The surface that the nanobody covered on its target, the CRISPR-associated endoribonuclease Cas2 from Aquificota, ran from an arginine-rich helix across exposed aromatic side chains to a loop bearing an acidic residue. All structures and binding effects described here were predicted by computation, and none was measured in the laboratory.

The target sequence was: MKYVVAYDISETPVRVKVSRLLSRYGFRIQLSVFYLPDISEAEVDALYRNIKKLVNPRTDRVFFYPIQQVDIFEGYPFESPEVLLL

The starting nanobody was: QVQLVESGGGLVQAGGSLRLSCAASGLISSNDNLGWFRQAPGKEREFVAAILPGDRLAYADSVKGRFTISRDNSKNTQYLQMNSLKPEDTAVYYCAAQVDDDDDDYGVTIYWGQGTQVTVSS

Residues were numbered sequentially along each chain, without an antibody numbering scheme. Initially, the binder's CDR1, CDR2 and framework surrounded target S23 to F27 and reached D38, while its acidic CDR3 faced target R15, R20 and R28. Each variant was compared with the parent sequence, meaning the best design up to that point.

The first variant was G35Y+D105E+V108Y. Binder G35 had grazed target F27, D105 had formed a salt bridge with target R15 and a backbone hydrogen bond to R28, and V108 had rested against R28. It was through these replacements that the binder was modified, and its predicted affinity fell. No reliable complex emerged, so the cause could not be traced, although a tyrosine in place of glycine may have been hard to accommodate.

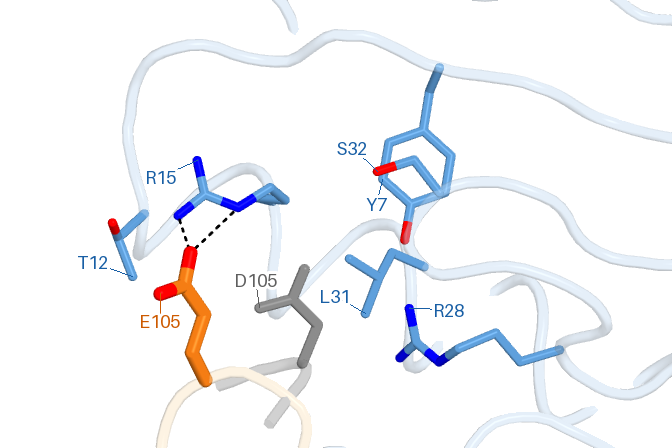
D105E near target R15, R28 and L31, with the old side chain in gray, the new one in orange and target residues in blue. Dashes in these pictures mark polar contacts in a single prediction; only those that persist from model to model count as bonds in the text.

In L52K+R56P+Y106M, binder L52 had covered target R24 to G26, and Y106 had brushed target L31. Binder R56 had lain against target Y25, bonding to the D38 backbone and pairing with E43. Computed against the parent sequence, the outcome was strongly negative for binding. The variant could not be placed with confidence. Proline cannot supply arginine's polar bonds, and lysine brought positive charge near target R24, so either may have contributed.

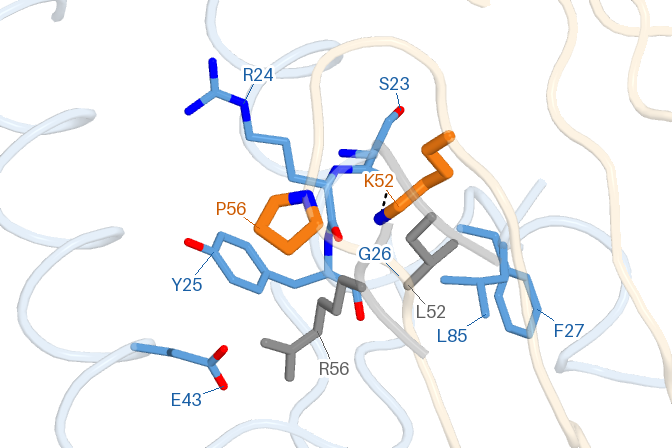
L52K and R56P near target R24, Y25, G26 and E43.

L52F alone exchanged the leucine over target R24 to G26 for an aromatic ring. Probably, according to the prediction, it left the binder holding the target more tightly. The phenylalanine kept those contacts and also reached target F27 and P37, suggesting that a broad nonpolar side chain suited this patch. L52F was carried forward.

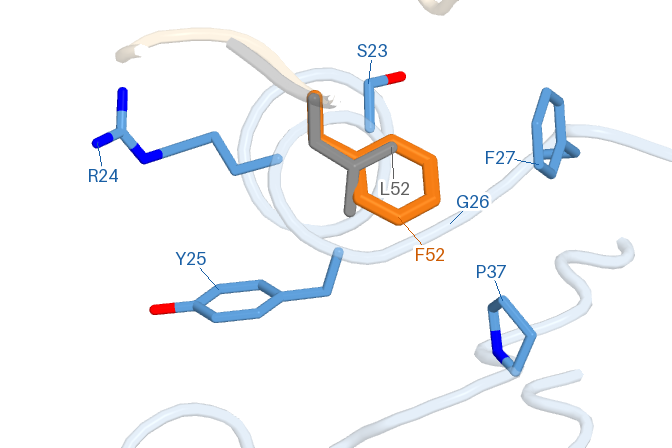
L52F among target R24 to F27 and P37.

P53N+A58D+I110Y replaced binder P53, which had skimmed target S23 and R24, A58, which had sat against target D38, and I110, which had lightly met target F27 and R28. With these modifications, predicted affinity fell sharply. No dependable binding geometry was found. Repulsion between the new aspartate and target D38 was plausible but was not tested separately.

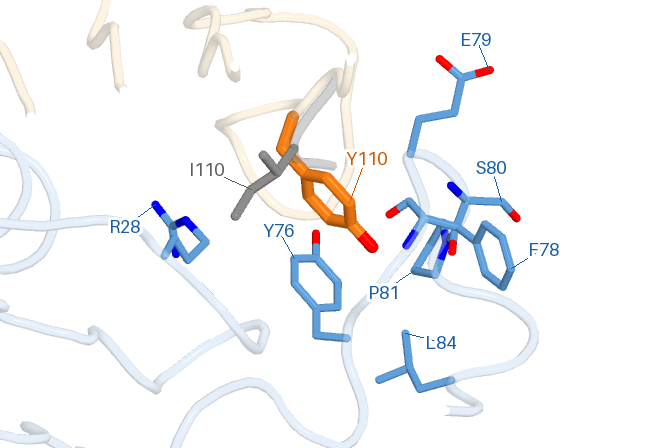
I110Y, overlaid on the earlier pose, near target R28, Y76 and F78.

D104E lengthened a CDR3 side chain that had only grazed target T12 and V16. Its computed effect was flat for binding, and the parent was retained. The glutamate made just a glancing contact with target R28, consistent with a peripheral position where added reach mattered little.

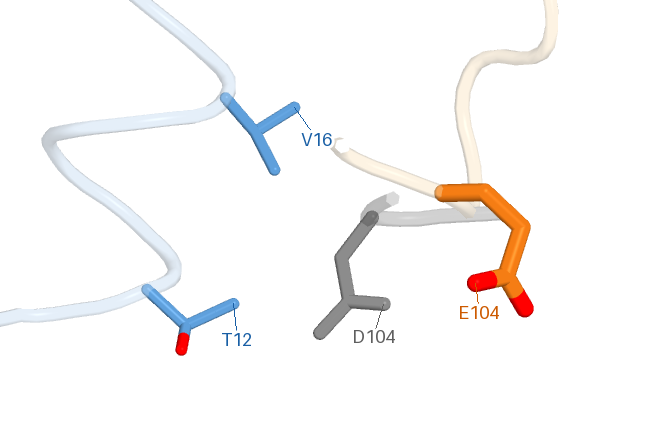
D104E near target T12 and V16.

In Y106F+V108P+Y111M, binder Y106 had brushed target R28 and L31, V108 had pressed against R28, Q30 and L31, and Y111 had lacked a stable partner. The modelled variant probably bound about as tightly as the parent, which stayed in place. F106 skimmed target L31, P108 skimmed R28, and M111 remained unengaged. The valine's packing therefore seemed dispensable in this combination.

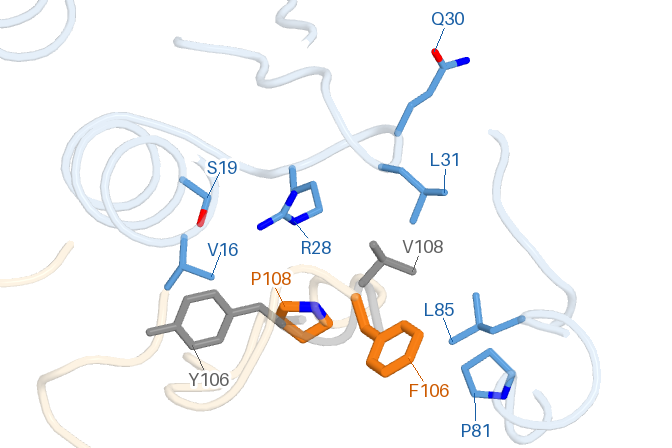
V108P and Y106F near target R28, Q30 and L31.

A50V+Y59R+T109R altered binder A50, which had lain against target F27, Y59, whose backbone had bonded to target D38, and T109, which had made no lasting contact. So modified, the binder lost much of its predicted affinity. No trustworthy complex was obtained. Crowding at target F27 and added positive charge facing a basic surface were both possible causes.

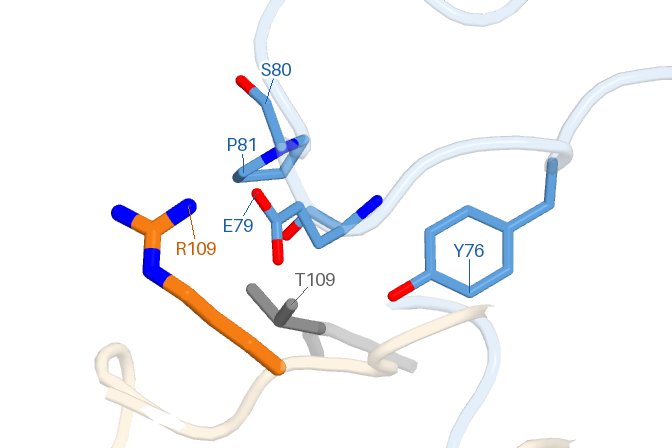
T109R, overlaid on the earlier pose, near target Y76, E79, S80 and P81.

F52L+R56W+Q98D replaced binder F52, which had spanned target R24 to F27 and P37, and R56, with its links to target Y25, D38 and E43. It also replaced Q98, which had contacted target F27 and R28 and bonded to the R28 backbone. Relative to the parent, the computed result was strongly unfavorable. The binder's placement was again uncertain. Losing the polar bonds of R56 and Q98 may have been costly, but their effects could not be separated.

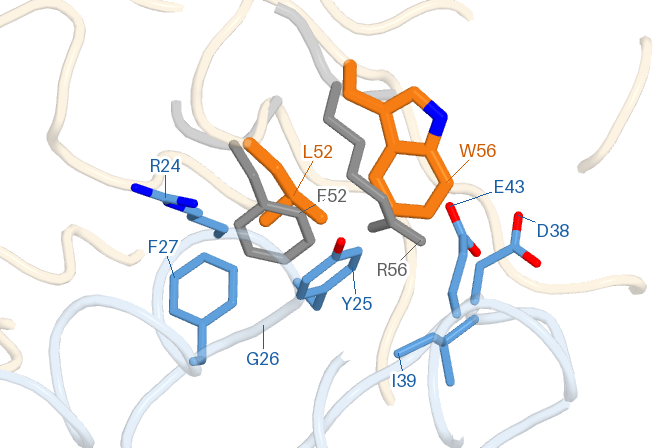
F52L and R56W near target Y25, F27, D38 and E43.

V108Y was then examined alone, at the position that had rested on target R28, Q30 and L31. It probably left predicted binding about as tight as before, and it was not adopted. The tyrosine met the same residues, so the site apparently had room for a ring without rewarding it. This also made V108Y a less likely cause of the first variant's loss.

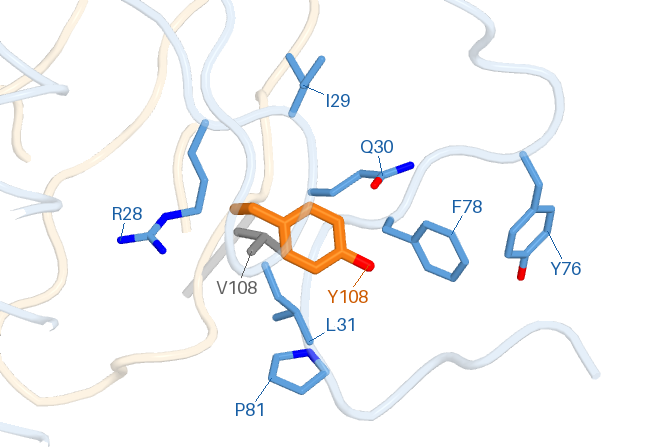
V108Y near target R28, Q30 and L31.

In N33P+Y106D+I110L, binder N33 had bonded to the backbone of target S23 and G26 and touched F27. Binder Y106 had lightly met target R28 and L31, and I110 had grazed F27 and R28. Through these replacements, predicted affinity rose. The binder shifted its pose, with P33 against target S23 and F27 and L110 against F27. D106 formed salt bridges with target R15 and R28, a hydrogen bond to Y7 and a backbone bond to S19. Framework R45 also reached target I72 and E74, while V108 left Q30 and L31. A carboxylate between arginines offered an attractive explanation, although no replacement was isolated. The combination became the parent sequence.

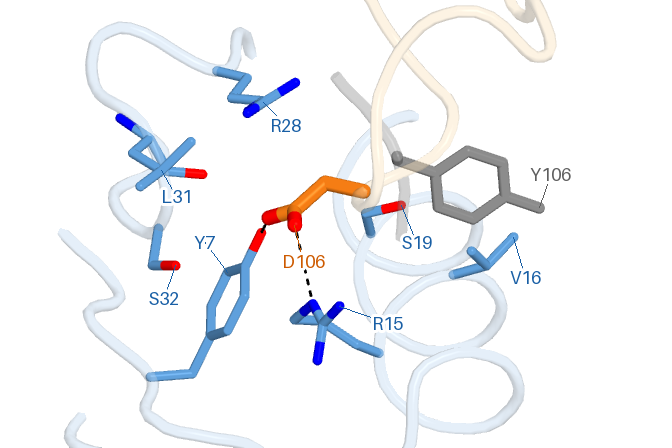
Y106D among target Y7, R15, S19 and R28.

D104E was revisited in this background, where binder D104 had formed a salt bridge with target R28. The computed outcome was again neutral, leaving the parent unchanged. The glutamate lost that bridge and merely brushed target T12, while the backbone of binder D105 gained a bond to target R15. The bridge therefore appeared to be expendable.

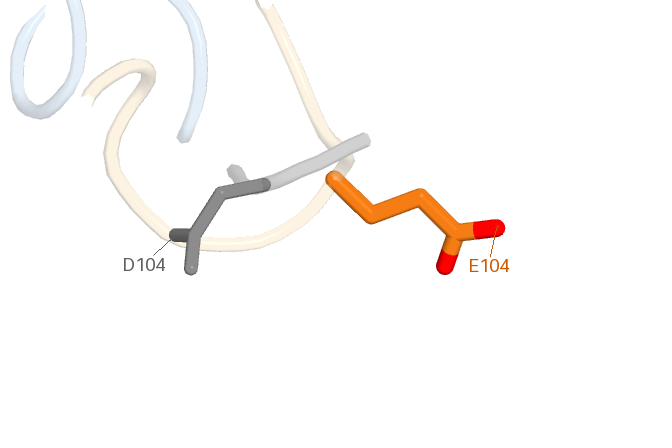
D104E, with no target residue near enough to be drawn.

P33T+G35W+Y59R replaced binder P33, which had lain on target S23 and F27, G35, which had grazed F27, and Y59, which had grazed target D38. By prediction, it probably left the binder attached far less tightly. T33 bonded to the target S23 backbone, R59 stayed marginal, and W35 pressed against target G26, F27 and P37. Binder A50 and F52, however, both lost F27. The tryptophan may have displaced its neighbors, gaining contacts at the expense of existing packing.

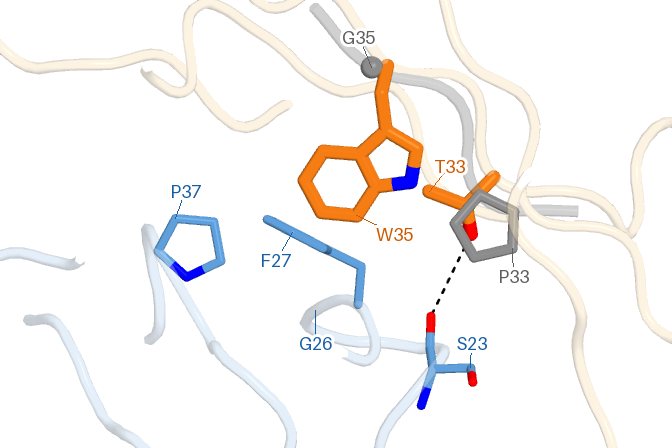
G35W and P33T near target S23, G26, F27 and P37.

P33D+F52Y+D106E changed binder P33 at target S23 and F27, F52 across target R24 to F27 and P37, and D106 among target Y7, R15, S19 and R28. With these replacements, predicted affinity dropped steeply. D33 kept only F27, and Y52 bonded to the target Y25 backbone but lost P37. E106 retained the R15 salt bridge but lost the R28 bridge and the bond to Y7. The longer acid may have fitted poorly, and a charge beside target F27 may have added to the cost.

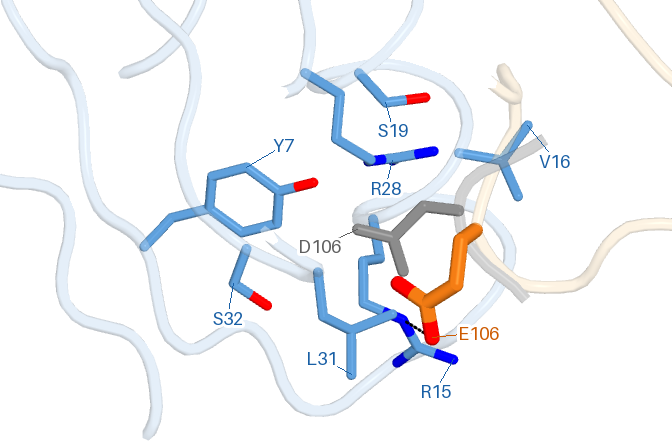
D106E among target Y7, R15, S19 and R28.

F52V placed a small branched side chain where the ring had covered target R24 to F27 and P37. Computed against the parent, it was negative for binding. Valine reached only target Y25, and binder P33 and F37 lost their contacts with target S23 and F27, respectively. It was probably too short to fill the patch.

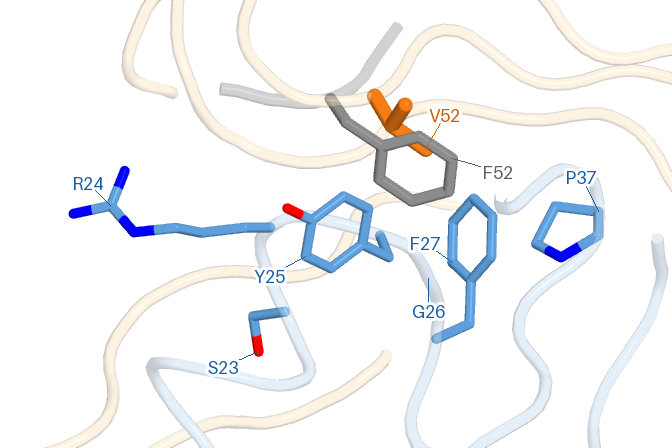
F52V near target R24 to F27 and P37.

F52L restored the original leucine in place of that same ring. The modelled binder probably held the target about as tightly, and F52 was kept. Leucine contacted target Y25 and F27, while binder D102 gained a salt bridge with target R20. The earlier advantage of phenylalanine thus seemed to depend on the background, with sufficient nonpolar bulk mattering more here than aromaticity.

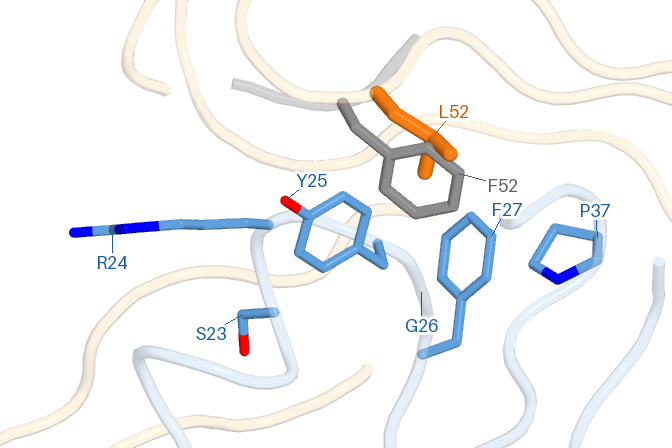
F52L near target Y25, F27 and P37.

L110Y enlarged the binder leucine that had rested on target F27. After this modification, predicted affinity fell. The tyrosine bonded to the backbone of target R28 and I29 and lay against R28 and Y76, but it left F27 and the pose shifted. Binder P33 and Q98 lost their links to target S23, and R45 lost its salt bridge with target E74. The new bonds apparently did not repay these losses.

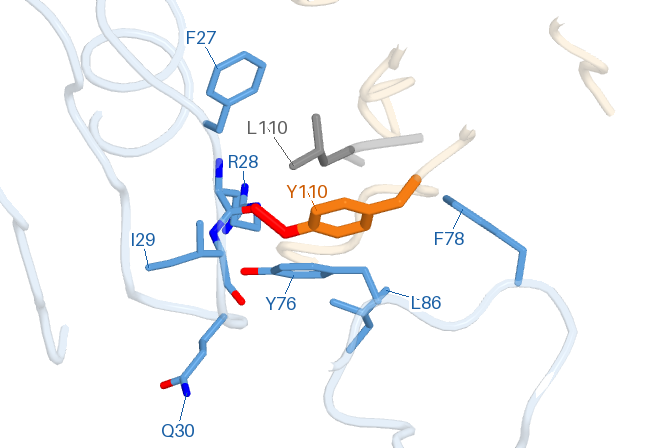
L110Y near target F27, R28, I29 and Y76.

In G54K+A58S+D105Y, binder G54 had had no stable partner, A58 had sat against target D38, and D105 had skimmed target T12, R15 and V16. The computed outcome was positive for binding, and the variant was adopted. K54 remained unengaged and S58 stayed against D38, whereas Y105 lay on target R15 and L31 and bonded to R15 through its backbone. Binder D106 gained hydrogen bonds to target S32 while losing its packing against R15. An aromatic ring can lie along both arginine and leucine, making Y105 a plausible contributor, although it was not tested alone.

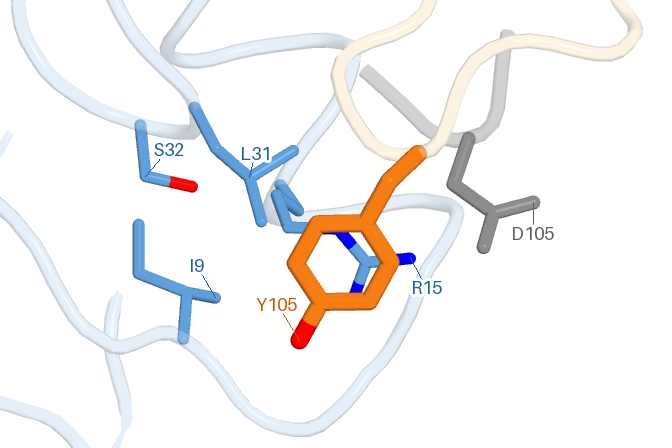
D105Y near target I9, R15, L31 and S32.

The best design overall thus carried N33P+L52F+G54K+A58S+D105Y+Y106D+I110L. It was predicted to bind far better than the starting nanobody, with a confidently modelled interface.

Its sequence was: QVQLVESGGGLVQAGGSLRLSCAASGLISSNDPLGWFRQAPGKEREFVAAIFPKDRLSYADSVKGRFTISRDNSKNTQYLQMNSLKPEDTAVYYCAAQVDDDDDYDGVTLYWGQGTQVTVSS

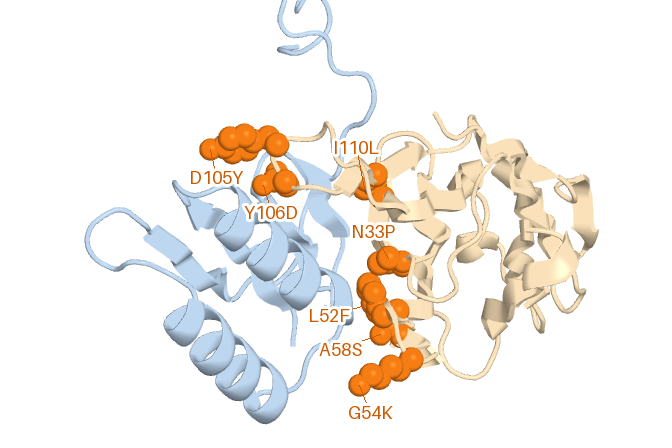
The final complex, with the target in pale blue, the binder in pale orange and side chains differing from the start as orange spheres.

Taken together, the predictions favored a close nonpolar enclosure of target F27, supplied by binder P33, F37, A50, F52 and L110. Position 52 needed the bulk of phenylalanine or leucine, and position 110 did better with leucine than tyrosine. Beside this core, the favored design kept binder R56 for target D38 and E43, and Q98 for target S23 and the R28 backbone. Its CDR3 offered a short acid at position 106 to target Y7, R28 and S32, and an aromatic ring at 105 to target R15 and L31. Positions 104 and 108 tolerated the replacements tested singly.

The clearest replacements to avoid were valine at binder position 52 and tyrosine at 110. Evidence from combined replacements also argued, less firmly, against large rings at 35, removal of R56, an acid at 58 facing target D38, arginine at 59 and a longer acid at 106. The predictions favored additions that preserved the packing around target F27 over new contacts that disturbed it.